The target is an NADH-quinone oxidoreductase from Chloroflexota, possibly a single domain of the protein. Its site combines the N-terminal strand, the helix and loop that follow it, and parts of neighboring strands.

Target sequence: MSVVIHSRSLYQVAEFLKNTPGLDFDYLTNLAAVDYLDYFEVVYHLVSLKHNHSLVLKTRCYDRDKPVVPSVVSLWRAADFQEREAYDLMGIVFQGHPNLKRLLLWEGFVGHPLRRDYL

Starting sequence of the 64-residue minibinder: DDAEERRIARRLIDFARAFLEAHADDDDPDALEFVVVAYEGGRERPLAILRRRGNRVEVFEELQ

The predicted pose of the binder on its target:
Amino acid sequence: MSVVIHSRSLYQVAEFLKNTPGLDFDYLTNLAAVDYLDYFEVVYHLVSLKHNHSLVLKTRCYDRDKPVVPSVVSLWRAADFQEREAYDLMGIVFQGHPNLKRLLLWEGFVGHPLRRDYL
Amino acid sequence: DDAEERRIARRLIDFARAFLEAHADDDDPDALEFVVVAYEGGRERPLAILRRRGNRVEVFEELQ
């Protein structure tokens, strides 16, 4: 199952999924950004080992010039480098990330090379 | 498992309703919105859309 949540509510839903007894999504196994041209989508693969269930959480950014979503690093430390990777390659800002800097490209590099409109 | 997915979806819908009701903030020009979807045959099908407009929570469910 996947769930699409408005980015303004992403953090509250993520916190609910992690902290609610019976859900207990303690593990972020993957975080990826996808460029659909009409919008960016951030995809979170969540797992509960305690309950042996999984969920794909998604949020969408329609502003290609200033794409922003809340950071989930406070919920899952595994998000740290994956949010930085998405920022570096797609230009998505993760609001509240403690150290949002380019990971793979140098600071003077112009653009975000995994965007479909980069060329 | 469809039954487990429906249980998770129900809990999310109940959370979204309670959250929107508890955060009755009239200053937000865009209401808080939760969209719960399932994917069938490569298509999105909304199971529920919850939206707060002023003092009301609008709920559109197709979970059943």
């Amino acid at each position: 199952m996947s769930v699409v949540i408005h980015s303004r509510s992403l953090y509250q839903v993520a916190e609910f999924l992690k902290n609610t007894p019976g859900l207990d999504f303690d593990y972020l196994t993957n975080l990826a950004a996808v460029d659909y041209l009409d919008y960016f989508e951030v995809v979170y693969h969540l797992v509960s080992l305690k309950h042996n269930h999984s969920l794909v959480l998604k949020t969408r950014c329609y502003d290609r010039d200033k794409p922003v979503v809340p950071s989930v690093v406070s919920l899952w430390r595994a998000a740290d480098f994956q949010e930085r990777e998405a920022y570096d390659l797609m230009g998505i800002v993760f609001q509240g990330h403690p150290n949002l800097k380019r990971l793979l490209l140098w600071e003077g590099f112009v653009g975000h090379p995994l965007r479909r409109d980069y060329l | 498992d469809d039954a487990e997915e429906r249980r998770i979806a129900r809990r999310l819908i109940d959370f979204a309703r309670a959250f929107l009701e508890a955060h009755a903030d009239d200053d937000d020009p865009d209401a808080l919105e939760f969209v719960v979807v399932a994917y069938e045959g490569g298509r999105e099908r909304p199971l529920a859309i919850l939206r707060r407009r002023g003092n009301r929570v609008e709920v559109f469910e197709e979970l059943q």

The binder's first helix lies against the target's Met1, Val13, Phe16 and Leu23, while its first strand runs beside the target's Ser2 to Ile5. All structures and binding changes here are computed, and none has been checked by experiment. Each variant carries mutations in the binder and is compared with the template, the best design so far.

The first variant is Leu32→Glu + Val37→Ser, both in the first strand. Leu32 grazes the target's Ser9, and Val37 lightly touches its Ser2 to Val4. Predicted binding is improved, and this becomes the template. Glu32 forms a salt bridge with target Arg8 and a hydrogen bond to Ser9, while Ser37 pairs backbone to backbone with target Ser2. Polar residues seem to suit both ends of this strand, though their contributions cannot be separated.

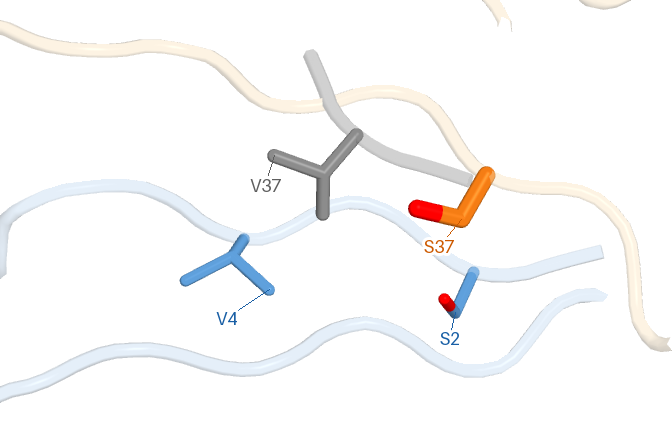
Val37→Ser beside target Ser2 and Val4, with the old side chain gray, the new one orange and target residues blue. These views use one predicted model apiece and draw its polar contacts as dashes; only those that persist from model to model count as bonds in the text.

In Ile8→Tyr + Val35→Phe, helix residue Ile8 starts out against the target's Met1, Leu23 and His53, and strand residue Val35 shares a backbone hydrogen bond with target Val4. The pair reduces predicted binding and yields no reliable pose. One or both aromatic rings may be too bulky.

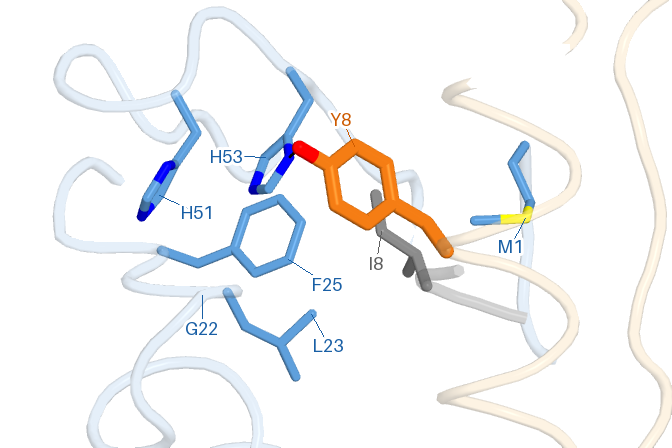
Ile8→Tyr among target Met1, Leu23 and His53.

Asp28→Pro + Phe34→Glu alters a loop residue that brushes target Arg8 and a strand residue packed against the target's Ile5, Ser9 and Val13. Predicted binding is reduced, and the model cannot place the binder with confidence. Putting a charge against that largely nonpolar patch is a likely cost, although proline could also disturb the loop.

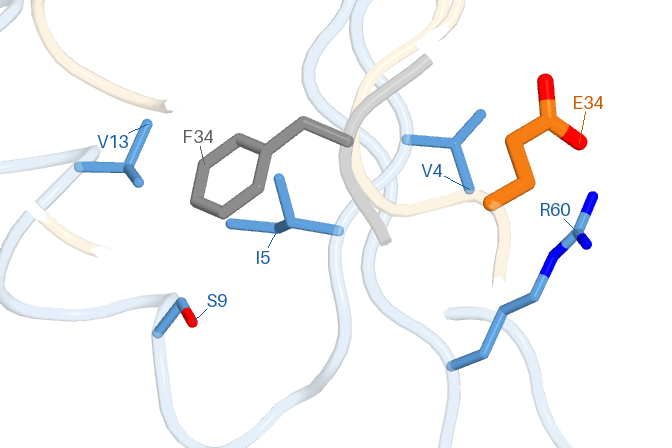
Phe34→Glu, laid onto the template's pose, near target Ile5, Ser9 and Val13.

Ile8→Val + Val35→Arg returns to the helix contact with target Met1, Leu23 and His53 and the strand pairing with target Val4. Predicted binding is essentially unchanged, so the template stays. Val8 reaches the same partners, and Arg35 keeps the backbone bond, which needs no particular side chain. Binder Asp26 also gains a salt bridge with target Arg8, to no net benefit.

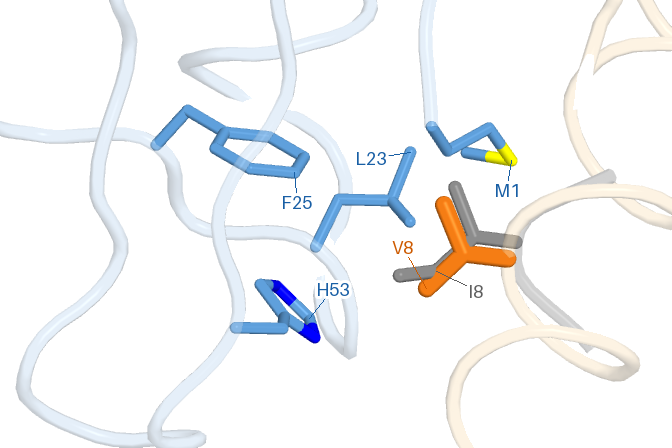
Ile8→Val next to target Met1, Leu23 and His53.

Phe34→Tyr + Val36→Met changes strand residues that rest on the target's Ile5, Ser9 and Val13, and on its Met1 and Val3, respectively. The result is reduced predicted binding. Tyr34 hydrogen-bonds to target Ser9 but leaves Ile5 and Val13, while Met36 touches target Val3 and Ile5. Binder Glu32 loses its own bond to that serine. The new hydroxyl bond probably does not repay the lost packing.

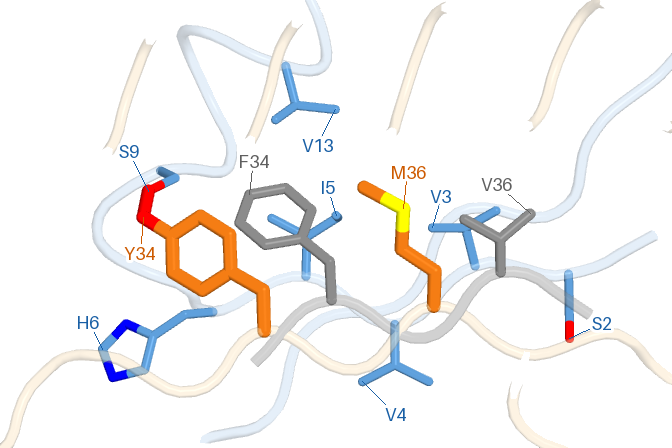
Phe34→Tyr + Val36→Met along target Ser2 to His6, with Ser9 and Val13.

Next is Val35→Lys + Glu44→Arg. Val35 pairs with target Val4, and Glu44, in the second strand, bonds to target Ser2 and forms a salt bridge with target Lys58. Predicted binding is reduced, with no trustworthy pose. Since position 35 has already accepted a positive residue, the likelier cause is the charge reversal facing Lys58.

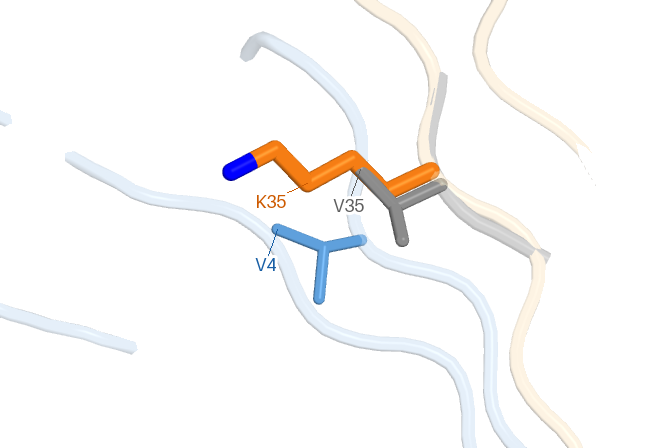
Val35→Lys beside target Val4.

In Arg11→Met + Val36→Ile, helix residue Arg11 initially bonds to the backbone of target Pro21 and lies on Leu23, while Val36 touches target Met1 and Val3. This improves predicted binding and gives a new template. Met11 keeps the Leu23 contact without the hydrogen bond, Ile36 rests on target Val3, and binder Arg7 settles against target Gly22. An uncharged chain may suit the leucine better, but the contacts alone do not explain the gain.

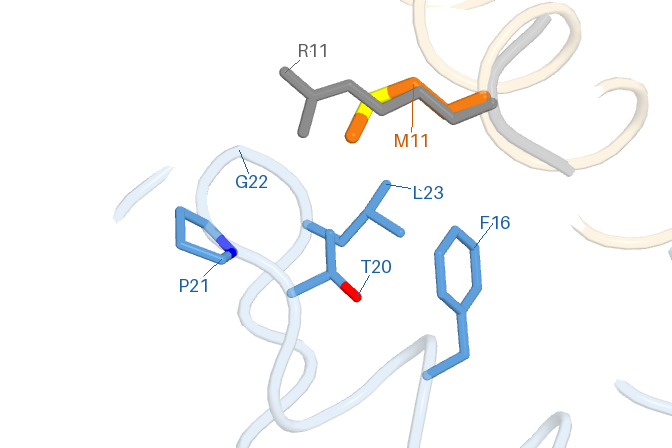
Arg11→Met near target Phe16 and the loop from Thr20 to Leu23.

Glu4→Gln + Leu12→Ala changes two helix residues: Glu4 hydrogen-bonds to target His53, and Leu12 sits on target Val3 and Phe16. Predicted binding is sharply reduced. Gln4 only skims target Asn52, Ala12 touches target Met1 instead, and neighboring helix contacts rearrange. Alanine is probably too short to fill the leucine's hydrophobic space, though the lost hydrogen bond may contribute.

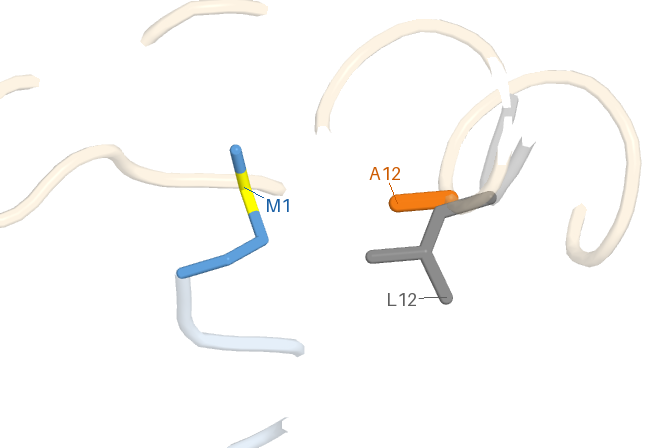
Leu12→Ala near target Met1, with the old binder laid onto the new pose.

Glu4→Met + Phe15→Leu involves the same bond to target His53 and a helix ring spread across the target's Gln12, Val13 and Phe16. A large reduction in predicted binding follows. Met4 hardly reaches the histidine, and Leu15 keeps target Val13 and Phe16 but loses Gln12. Leucine may cover this surface less well than a flat ring.

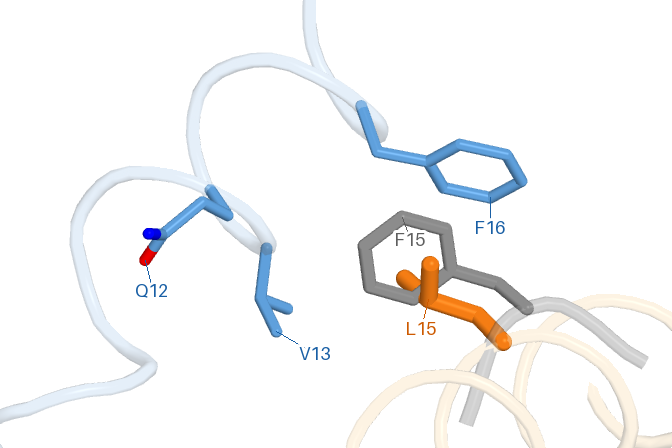
Phe15→Leu against target Gln12, Val13 and Phe16.

Phe15→Ile + Ser37→Glu replaces that ring on the target helix, along with the serine paired with target Ser2. Predicted binding is greatly reduced, and no dependable pose emerges. This fits a need for phenylalanine at position 15, but Glu37 may share the blame.

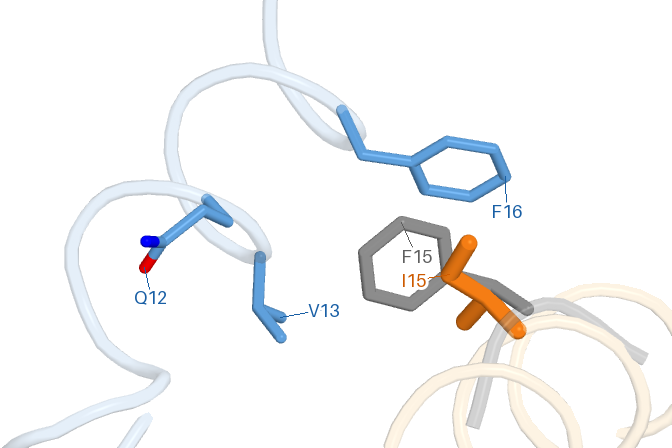
Phe15→Ile facing target Gln12, Val13 and Phe16.

In Glu5→Trp + Asp28→Lys, the original helix glutamate leans on target Met1 and the loop aspartate just reaches target Arg8. Predicted binding is reduced. Trp5 finds no partner beyond Met1, and Lys28 makes no lasting contact. The ring apparently adds little, and a positive charge near Arg8 may be unfavorable.

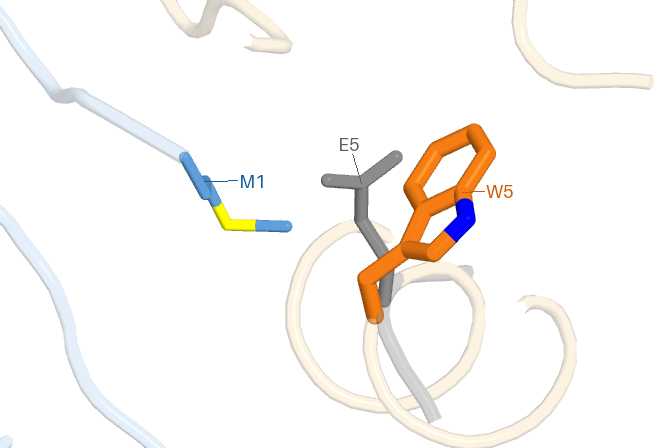
Glu5→Trp beside target Met1.

Met11→Arg + Val35→Arg changes the residues lying on target Leu23 and pairing with target Val4. The combination reduces predicted binding. Arg11 recovers its bond to target Pro21 and Arg35 keeps the strand pairing, but binder Arg7 loses hold of target Gly22. Because Arg35 was tolerated earlier, the result suggests a preference for methionine at position 11.

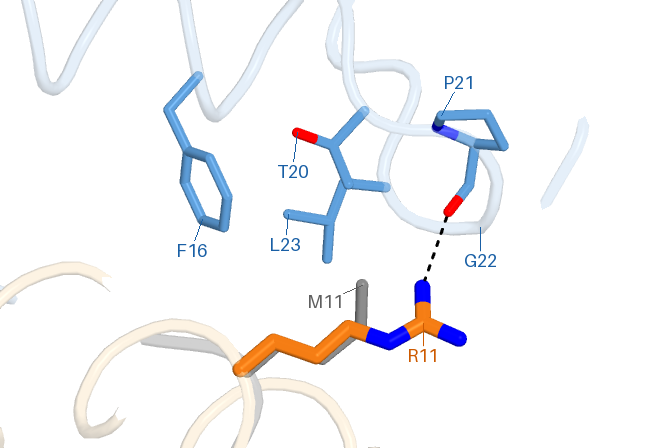
Met11→Arg by target Pro21, Gly22 and Leu23.

Glu33→Asp + Ser37→Arg lies in the first strand, where Glu33 lightly touches target Val4 to His6 and Ser37 pairs with target Ser2. Predicted binding is reduced here. Asp33 gains a backbone bond to target His6 and a salt bridge with Arg8. Arg37 keeps its pairing but approaches target Arg60, and binder Tyr39 leaves target Met1 and Val56. Repulsion and lost packing plausibly outweigh the new bonds.

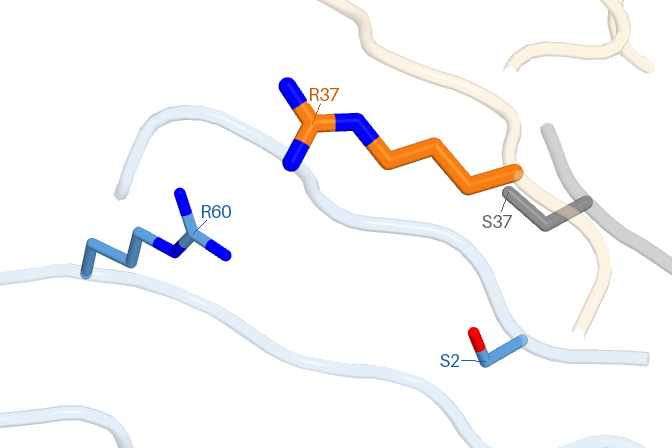
Ser37→Arg with target Ser2 and Arg60.

Phe19→Leu + Ala31→Pro changes a helix residue packed on target Ser9 and Gln12 and a loop residue with no stable contact. Predicted binding is improved, and the variant becomes the template. Leu19 keeps Gln12, Pro31 brushes target His6, and binder Glu32 now lies against target His6 and Arg8. Proline may stiffen the approach to the strand, or the smaller leucine may let it settle.

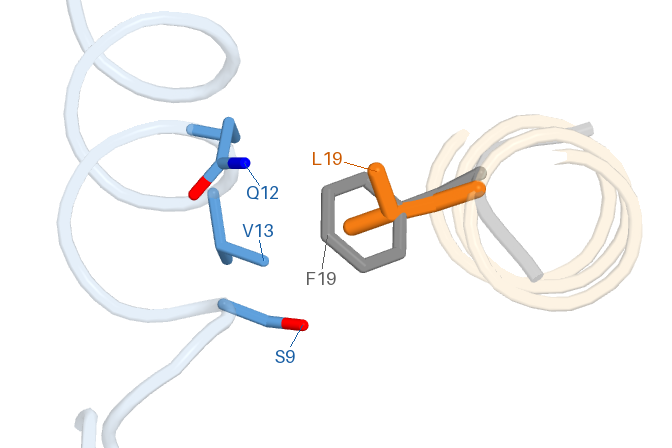
Phe19→Leu near target Ser9, Gln12 and Val13.

Arg56→Glu + Gln64→Asn alters the third strand and the C-terminus, neither residue being in sustained contact with the target. Predicted binding is about the same, and the template is kept. The replacements also stay clear of the target, which probably explains why even a charge reversal matters little.

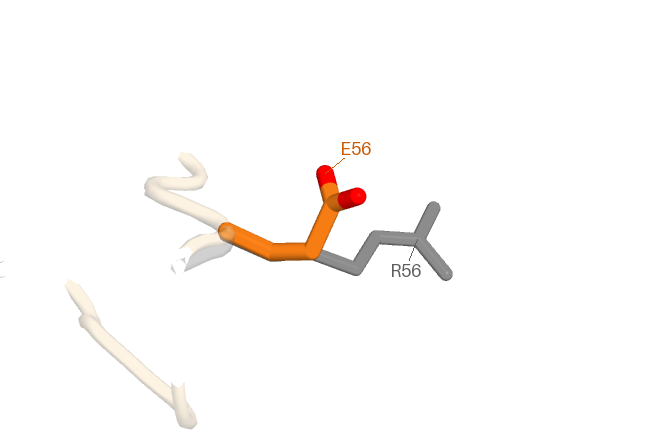
Arg56→Glu, with no target residue close enough to be drawn.

Met11→Arg + Ser37→Val restores starting residues where the template touches target Leu23 and pairs with target Ser2. The outcome is reduced predicted binding. Arg11 bonds to target Pro21 and Val37 keeps the pairing, but binder Arg7 and Glu44 lose their hydrogen bonds to target Gly22 and Ser2. Met11 and Ser37 may therefore help partly through their neighbors.

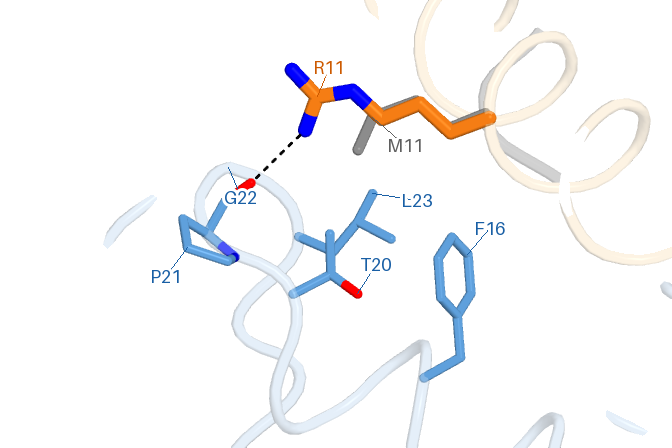
Met11→Arg alongside target Phe16, Pro21 and Leu23.

Phe15→Gln + Phe34→Trp replaces the helix ring on target Gln12, Val13 and Phe16 and the strand ring on target Ile5, Ser9 and Val13. Predicted binding is strongly reduced. Gln15 retains only Phe16, Trp34 trades Ser9 for target Val3, and binder Leu12 loses target Phe16 and Leu17. A polar side chain and a larger ring seem to disrupt the shared hydrophobic core.

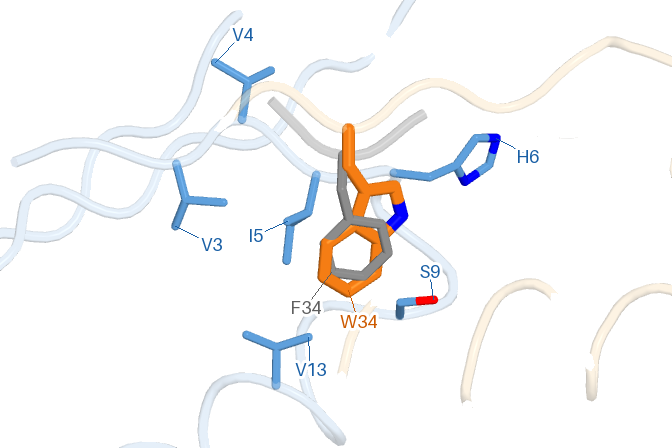
Phe34→Trp among target Val3, Ile5, Ser9 and Val13.

The best design overall carries Arg11→Met + Phe19→Leu + Ala31→Pro + Leu32→Glu + Val36→Ile + Val37→Ser. Its modelled interface is confident, and its predicted binding is greatly improved over the start.

Final sequence: DDAEERRIARMLIDFARALLEAHADDDDPDPEEFVISAYEGGRERPLAILRRRGNRVEVFEELQ

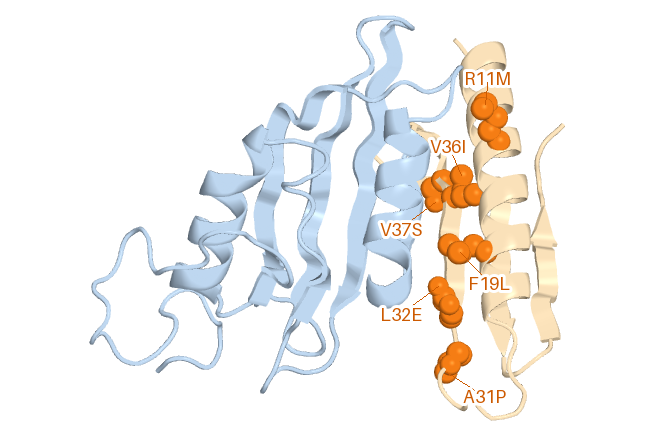
The final complex, with the target pale blue, the binder pale orange and side chains that differ from the start as orange spheres.

For this target, the predictions favor a hydrophobic core with polar edges, although paired mutations leave each position's share uncertain. Binder Leu12, Phe15 and Phe34 form that core against the target's Ile5, Val13, Phe16 and Leu17. Around it, the models favor a branched aliphatic residue at binder position 8, methionine at 11, leucine at 19 and isoleucine at 36, with proline at 31 leading into the strand.

Binder positions 35 and 37 pair through their backbones with target Val4 and Ser2, and serine fares best among the residues tried at 37. Acidic side chains at binder positions 28 and 32 complement target Arg8, as one at 44 does target Lys58. The predictions argue against shrinking the core residues, making them polar, adding bulky rings at 8 or 35, and placing positive charges near the target's Arg8, Lys58 or Arg60. An added hydrogen bond or salt bridge appears to be a poor trade when packing is lost with it.